Nanobody substitutions against a Bacteroidota ribonuclease P protein

A helical phenylalanine is the most distinctive residue of this site on the ribonuclease P protein component from Bacteroidota. Polar residues follow it, leading through a short loop into a strand. All structures and binding effects below were computed, not measured, and may be mistaken.

Target sequence: MKNTYPKHEKLKSKTTIGLLFSEGNSVSKYPLRLVYVPIVPEDNVPIKMGVSVSKKYFKKAVDRNYFKRVLRETYRLNKALLLENMEQPYAFMFFYQSKERLSYEEINKKTIQLFEKCIEAVKTEAK

Starting nanobody: QVQLQESGGGLVQPGGSLRLSCAASGTTVGIYKMGWYRQAPGKERELVASITASGSTKYAESVEGRFTISRDNVKNTLYLQMNSLKPEDTAMYYCRDNFRDSWGQGTQVTVSS

Here is the predicted structure of the unmutated complex.
């Protein structure tokens, strides 16, 4: 599996974002949160991933952009966990939700744990 | 900041009924998926019932036909009506905002003769 975050995996659909808000379930591993919802993909893409860092946690755009880049990188490196362990296509929204500035290495470790937690939650909810 | 406060738990005989309430603040009941979960001693927390913003519901097989999830958007409150209670339903019951992954403190339900 290539460690990429190509344009077709990026969450852009307003309808799909709306489903994430209205129908989505979530898992958390402080300071990360992942919201997920099953989808019928328009383009046969099995994952749509968006990232979010709120002004609530970082007032400067440069800080929010830094943490968004870290979330995208940790997604790229670890997306195989999701793709190989999910039985259907999903949309995701990936959040950094703290004023605390974790290192890249800590964020990556927590991303792995978060994705594993998501896989278990999806299996439990499927039955 | 999301706050969820459960109430309505207690001790009840098998076959009895209870109605759990979850008063919410910092979130709006009816906008996000919400659910009731339970945890019995020595077991993992499990889904009991969920309701989406559109009103779609899901129930655990063990409670289907006996439990009903509902909401009152005016009171900003989520409910769980529990009928035909069994000893196996004994657990701590939690309200959850599934979108924010926010949990209440829980209310104890004990079904014992």
């Amino acid at each position: 599996m290539k460690n990429t975050y190509p344009k077709h995996e990026k969450l852009k659909s307003k309808t799909t974002i709306g489903l994430l808000f209205s129908e989505g379930n979530s898992v958390s591993k402080y300071p990360l949160r992942l919201v997920y919802v099953p989808i019928v993909p328009e383009d046969n893409v099995p994952i749509k991933m968006g990232v979010s860092v709120s002004k609530k946690y970082f007032k400067k755009a440069v800080d929010r952009n830094y943490f968004k880049r870290v979330l995208r990188e940790t997604y790229r490196l670890n997306k195989a966990l999701l793709l190989e362990n999910m039985e259907q296509p999903y949309a995701f929204m990936f959040f950094y939700q703290s004023k605390e500035r974790l290192s890249y290495e800590e964020i990556n470790k927590k991303t792995i744990q978060l994705f594993e937690k998501c896989i278990e939650a999806v299996k439990t909810e499927a039955k | 900041q999301v706050q969820l406060q459960e109430s309505g738990g207690g001790l009840v005989q098998p076959g009895g009924s209870l109605r759990l309430s979850c008063a919410a603040s910092g979130t709006t009941v009816g906008i996000y998926k919400m659910g009731w979960y339970r945890q019995a001693p020595g077991k993992e927390r499990e889904l009991v019932a969920s309701i989406t913003a559109s009103g779609s519901t899901k129930y655990a097989e063990s409670v289907e036909g006996r439990f009903t999830i509902s909401r009152d958007n005016v009171k900003n409150t989520l409910y769980l009506q529990m009928n035909s209670l069994k000893p196996e339903d004994t657990a701590m019951y939690y309200c959850r905002d599934n979108f924010r992954d926010s949990w209440g403190q829980g209310t104890q339900v004990t079904v014992s003769s």

Numbering is sequential along each chain, not by an antibody scheme. Initially, the binder's CDR1 and CDR2 met target Phe21, Ser22 and Glu23, while CDR3 lay along target Asn25 to Ser28. Each mutant was compared with the parent sequence, the best design up to that point.

1. Changing binder Asp101 to Tyr, in CDR3, was predicted to weaken binding greatly. Aspartate had hydrogen-bonded to the side chain and backbone of target Ser28, and through its own backbone to Ser26. The mutant could not be placed reliably, suggesting that a bulky ring cannot replace this compact acceptor.

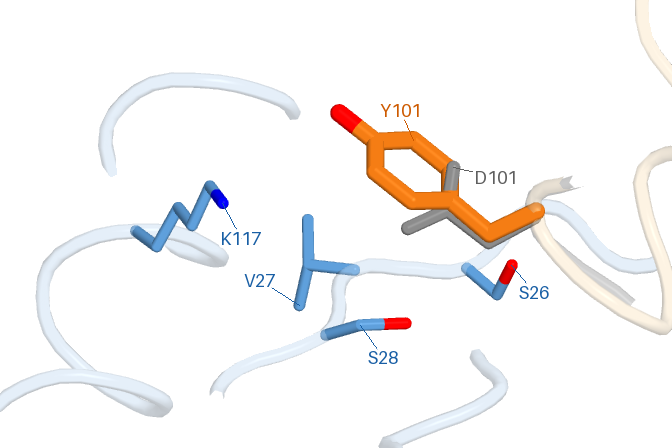
Asp101 to Tyr overlaid on the parent pose near target Ser26, Val27 and Ser28, with the old side chain gray, the new one orange and target residues blue. These views use one predicted model apiece and draw its polar contacts as dashes; the discussion ignores those that don't recur across predictions.

2. Predicted affinity decreased with binder Arg96 to Pro, in CDR3. Arginine had hydrogen-bonded to target Asn25 and the Ser26 backbone. Proline has no donor for these bonds, which may explain why the binding geometry became uncertain.

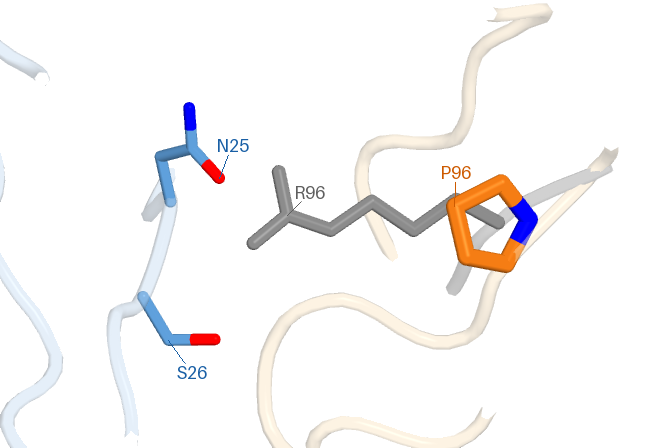
Arg96 to Pro overlaid on the parent pose beside target Asn25 and Ser26.

3. Binder Ile31 to Lys, in CDR1, was predicted to strengthen binding greatly. Both residues only grazed target Phe21 and Ser22, so the contacts did not explain the gain. Lys31 entered the parent sequence.

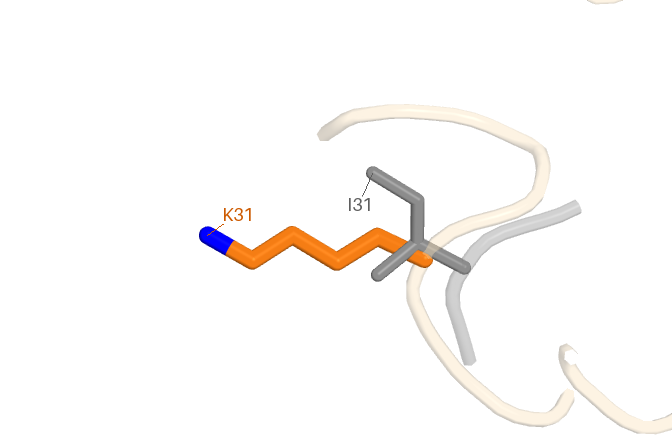
Ile31 to Lys, with no target residue close enough to be drawn.

4. With binder Asn98 to Tyr, in CDR3, predicted affinity decreased sharply. Asparagine had packed against and hydrogen-bonded to target Asn25, while its backbone paired with that of Ser26. No dependable pose emerged, perhaps because tyrosine was too large for this close approach.

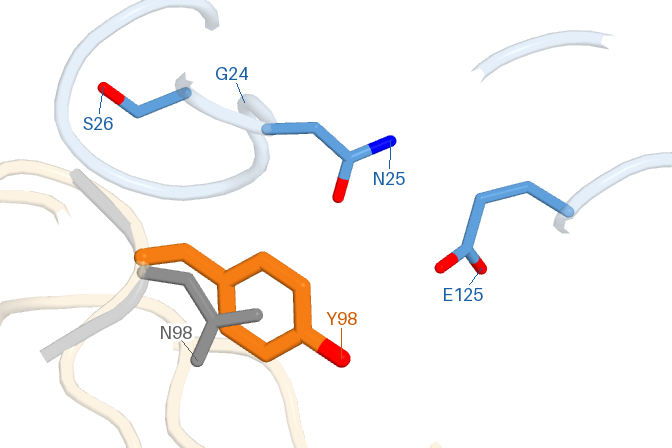
Asn98 to Tyr near target Gly24, Asn25, Ser26 and Glu125.

5. Binder Asn98 to Asp produced a large decrease in predicted affinity. The pose shifted, and residue 98 exchanged its contacts with target Asn25 and Ser26 for a backbone hydrogen bond to target Arg33. Binder Arg96 lost its hydrogen bonds, while binder Lys33 left target Glu23 and bonded to Phe21, Gly24 and Asn25. Aspartate matches asparagine in size, so its charge or lack of a side-chain donor was the likely cause.

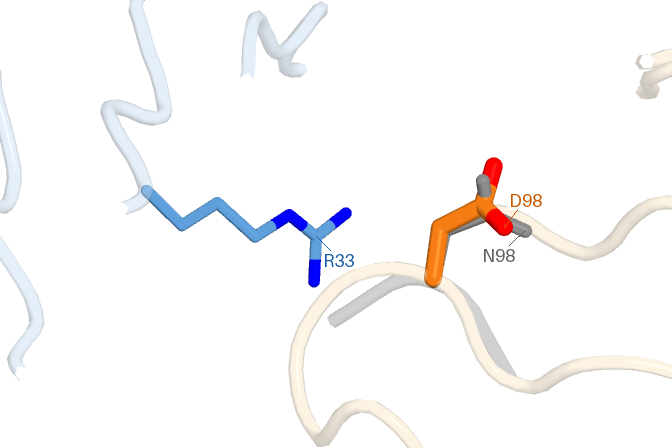
Asn98 to Asp near target Arg33, with the earlier binder overlaid on the new pose.

6. Predicted affinity increased with binder Thr52 to Ile, in CDR2. Threonine had hydrogen-bonded to target Glu23 in the starting design but only packed against it in the current parent. Isoleucine kept that packing and may have covered the glutamate's aliphatic portion better. It was carried forward alongside Lys31.

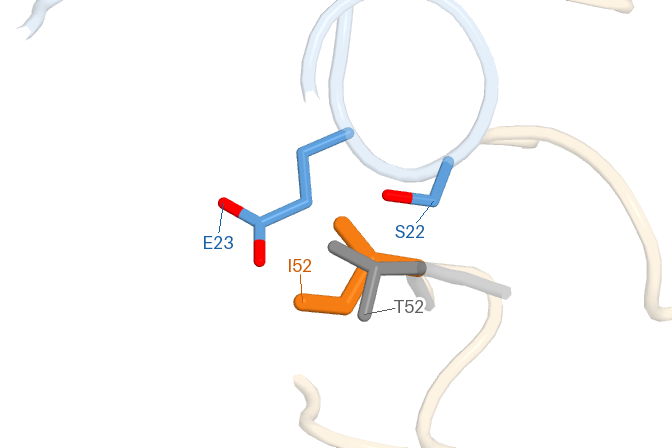
Thr52 to Ile beside target Ser22 and Glu23.

7. Binder Ile52 to His was predicted to weaken binding substantially. Histidine still rested against target Glu23, and binder Lys33 gained a backbone hydrogen bond with Ser22, so no lost contact accounted for the result. A flat, polar ring may suit this spot less than a branched side chain.

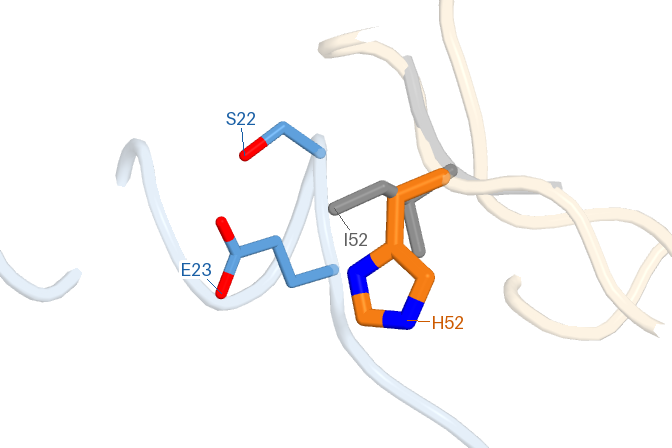
Ile52 to His beside target Ser22 and Glu23.

8. Combining binder Arg96 to Lys with Asn98 to Ile decreased predicted affinity steeply. Both original residues had hydrogen-bonded to target Asn25 and Ser26, and the mutant had no reliable placement. Lysine keeps the charge but lacks arginine's spread of donors, and isoleucine's side chain cannot hydrogen-bond. Either could have been responsible.

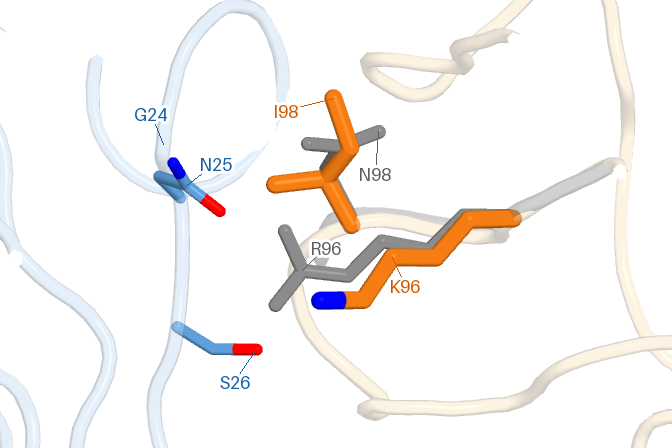
Arg96 to Lys and Asn98 to Ile overlaid on the parent pose near target Gly24, Asn25 and Ser26.

9. Binder Phe99 to Leu with Arg100 to Gln, both in CDR3, was predicted to weaken binding greatly. Phe99 had nestled against target Leu20, Phe21 and Val35, with its backbone hydrogen-bonded to Ser26 and Arg33. Arg100 had only brushed the latter residues. The pose became uncertain, plausibly through poorer hydrophobic packing, although the substitutions were not separated.

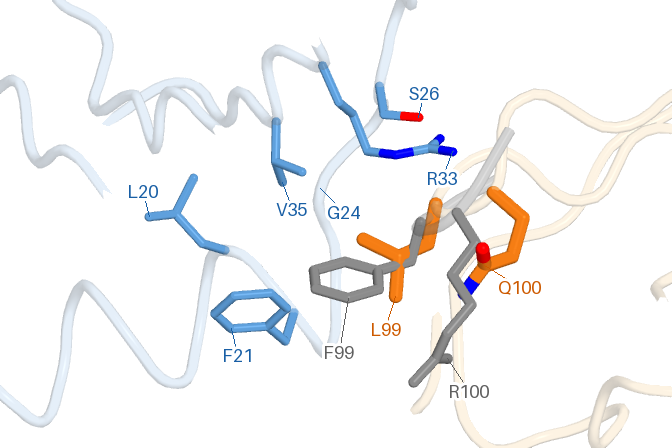
Phe99 to Leu and Arg100 to Gln near target Leu20, Phe21, Ser26, Arg33 and Val35.

10. Predicted affinity decreased markedly with binder Arg96 to Thr. The mutant did not settle into a trustworthy pose. Although polar, threonine was probably too short to reach target Asn25 and the Ser26 backbone as arginine had.

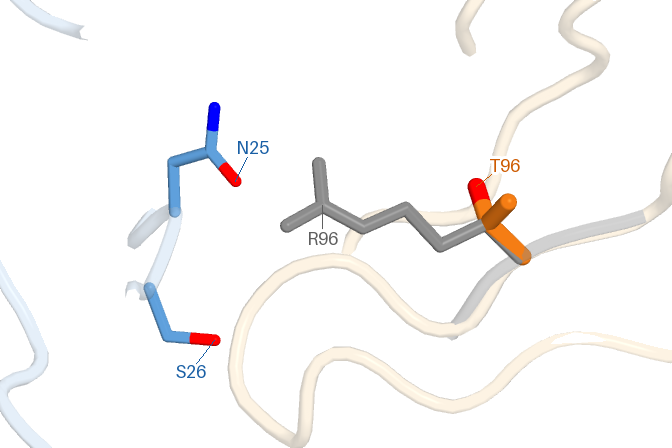
Arg96 to Thr overlaid on the parent pose beside target Asn25 and Ser26.

11. Binder Lys33 to Gln, in CDR1, together with Phe99 to His, was predicted to weaken binding severely. Lysine had lain against target Glu23, and phenylalanine against the hydrophobic patch around Phe21. No convincing complex was modelled. Removing a positive charge beside the glutamate or placing a polar ring on the patch could each have contributed.

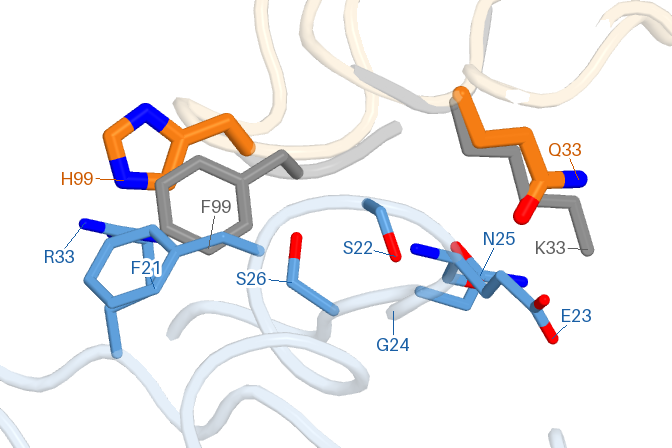
Lys33 to Gln and Phe99 to His overlaid on the parent pose near target Phe21, Glu23, Ser26 and Arg33.

12. A large decrease in predicted affinity followed binder Tyr32 to Leu, in CDR1. Leucine kept the packing on target Phe21, and binder Lys33 gained hydrogen bonds to the backbone of target Phe21, Ser22 and Gly24. However, binder Arg96 lost its bonds to Asn25 and Ser26, and Asn98 its bond to Asn25. The CDR3 losses apparently outweighed the CDR1 gains.

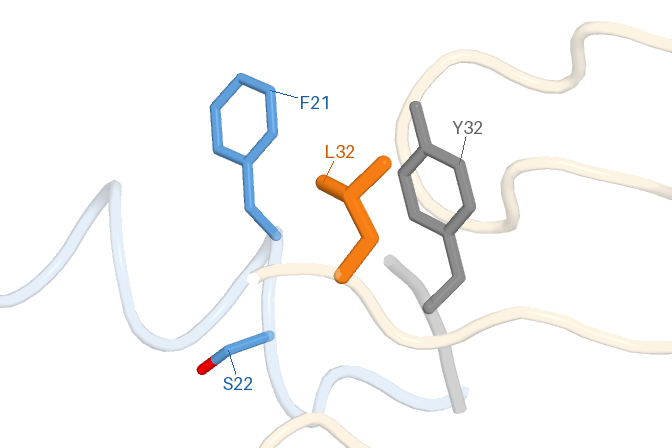
Tyr32 to Leu beside target Phe21 and Ser22.

13. Binder Asn98 to His was predicted to weaken binding. Histidine reproduced asparagine's contacts with target Asn25 and Ser26, leaving the decline unexplained. Its ability to both donate and accept hydrogen bonds may be why it cost less than tyrosine or aspartate.

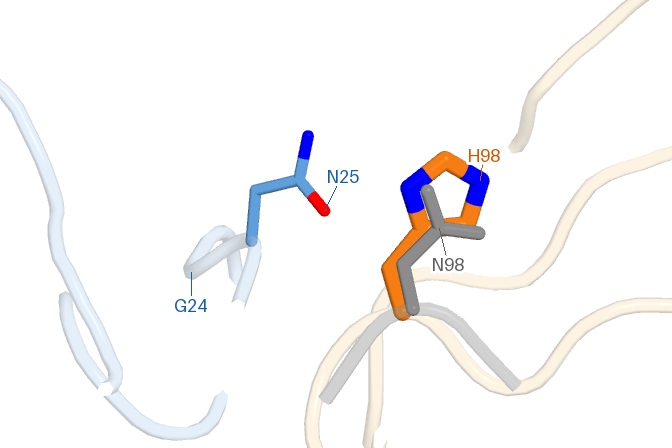
Asn98 to His beside target Gly24 and Asn25.

14. Binder Tyr32 to Phe left predicted affinity essentially unchanged. Both rings packed against target Phe21, suggesting that the hydroxyl contributed little. The parent sequence kept tyrosine.

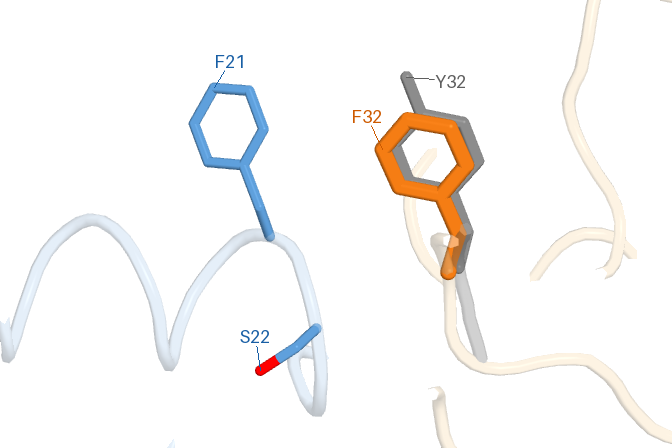
Tyr32 to Phe beside target Phe21 and Ser22.

15. Predicted affinity decreased drastically with binder Phe99 to Ser, and the mutant could not be positioned with confidence. Small, polar serine presumably left target Leu20, Phe21 and Val35 uncovered. Unlike the earlier paired substitutions, this one isolated the importance of Phe99.

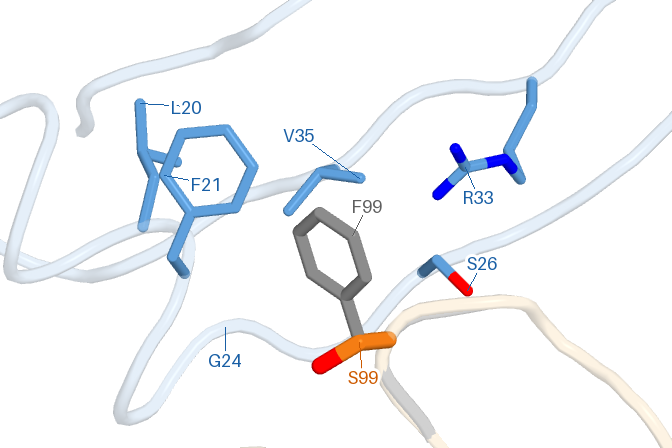
Phe99 to Ser overlaid on the parent pose near target Leu20, Phe21 and Val35.

16. Binder Arg96 to Phe was predicted to weaken binding greatly. The ring offered bulk but no donors for target Asn25 or the Ser26 backbone, and the pose was again unresolved. Together with proline and threonine, it pointed to a need for both reach and hydrogen bonding.

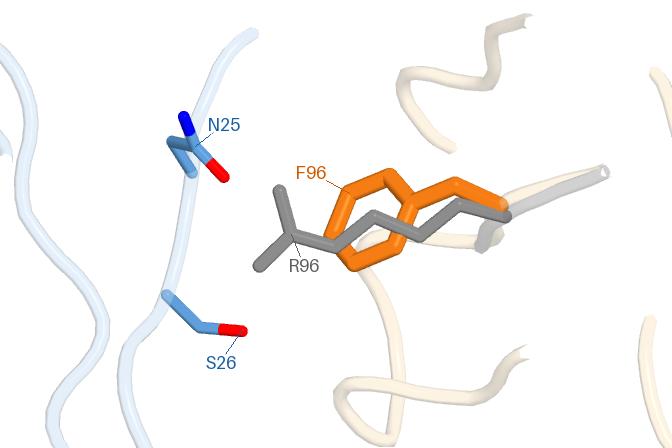
Arg96 to Phe overlaid on the parent pose beside target Asn25 and Ser26.

17. Binder Tyr32 to Asn with Lys33 to Arg was predicted to strengthen binding. Asn32 replaced packing on target Phe21 with a hydrogen bond to its backbone. Arg33 kept lysine's packing on target Glu23, extended it to Gly24, hydrogen-bonded to the Glu23 backbone and paired its own backbone with that of Ser22. These polar contacts may explain the gain, but neither substitution could be credited alone. Both were kept.

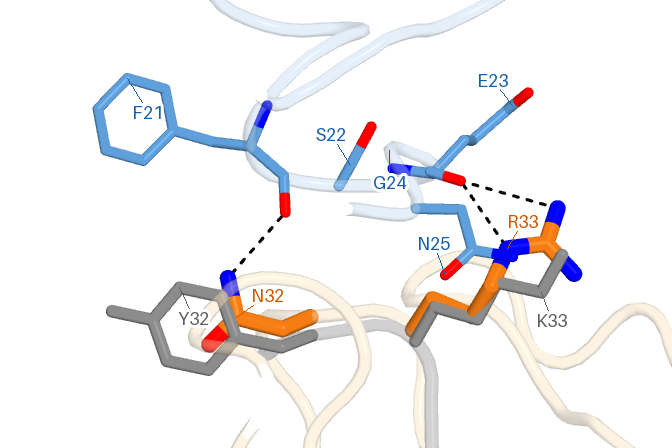
Tyr32 to Asn and Lys33 to Arg near target Phe21, Ser22, Glu23 and Gly24.

The best design carried Ile31 to Lys, Tyr32 to Asn, Lys33 to Arg and Thr52 to Ile. Its interface was modelled with confidence, and its predicted affinity was far above that of the starting nanobody.

Final sequence: QVQLQESGGGLVQPGGSLRLSCAASGTTVGKNRMGWYRQAPGKERELVASIIASGSTKYAESVEGRFTISRDNVKNTLYLQMNSLKPEDTAMYYCRDNFRDSWGQGTQVTVSS

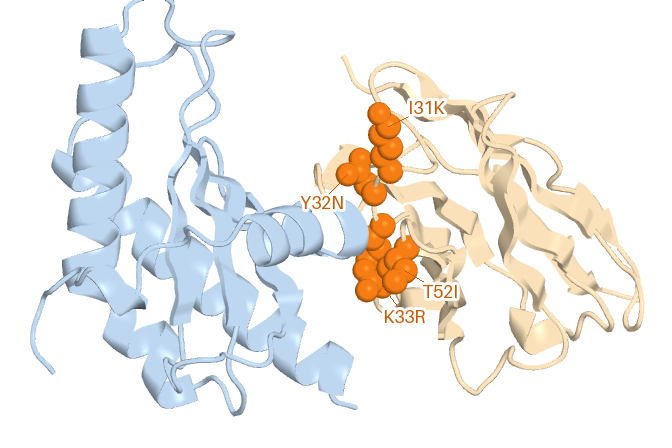
The final complex, with the target pale blue, the binder pale orange and side chains that differ from the start as orange spheres.

For this target, the predictions favored a CDR3 that combines hydrophobic packing with hydrogen bonds along the strand. Binder position 99 called for phenylalanine against target Leu20, Phe21 and Val35. Position 96 called for arginine's long donor side chain and position 98 for a small neutral amide, both engaging target Asn25 and Ser26. Compact aspartate at 101 suited target Ser28.

At the target's helix end, the predictions favored branched, nonpolar isoleucine at binder position 52 against Glu23, and Asn32 with Arg33 bonding to the backbone from Phe21 to Glu23. Binder Ala53 kept its backbone pairing with target Ser22, and Lys31 was preferred despite little direct contact. The predictions argued against replacing Arg96 or Phe99, against rings or negative charge at 98, and against tyrosine at 101, histidine at 52 and leucine at 32.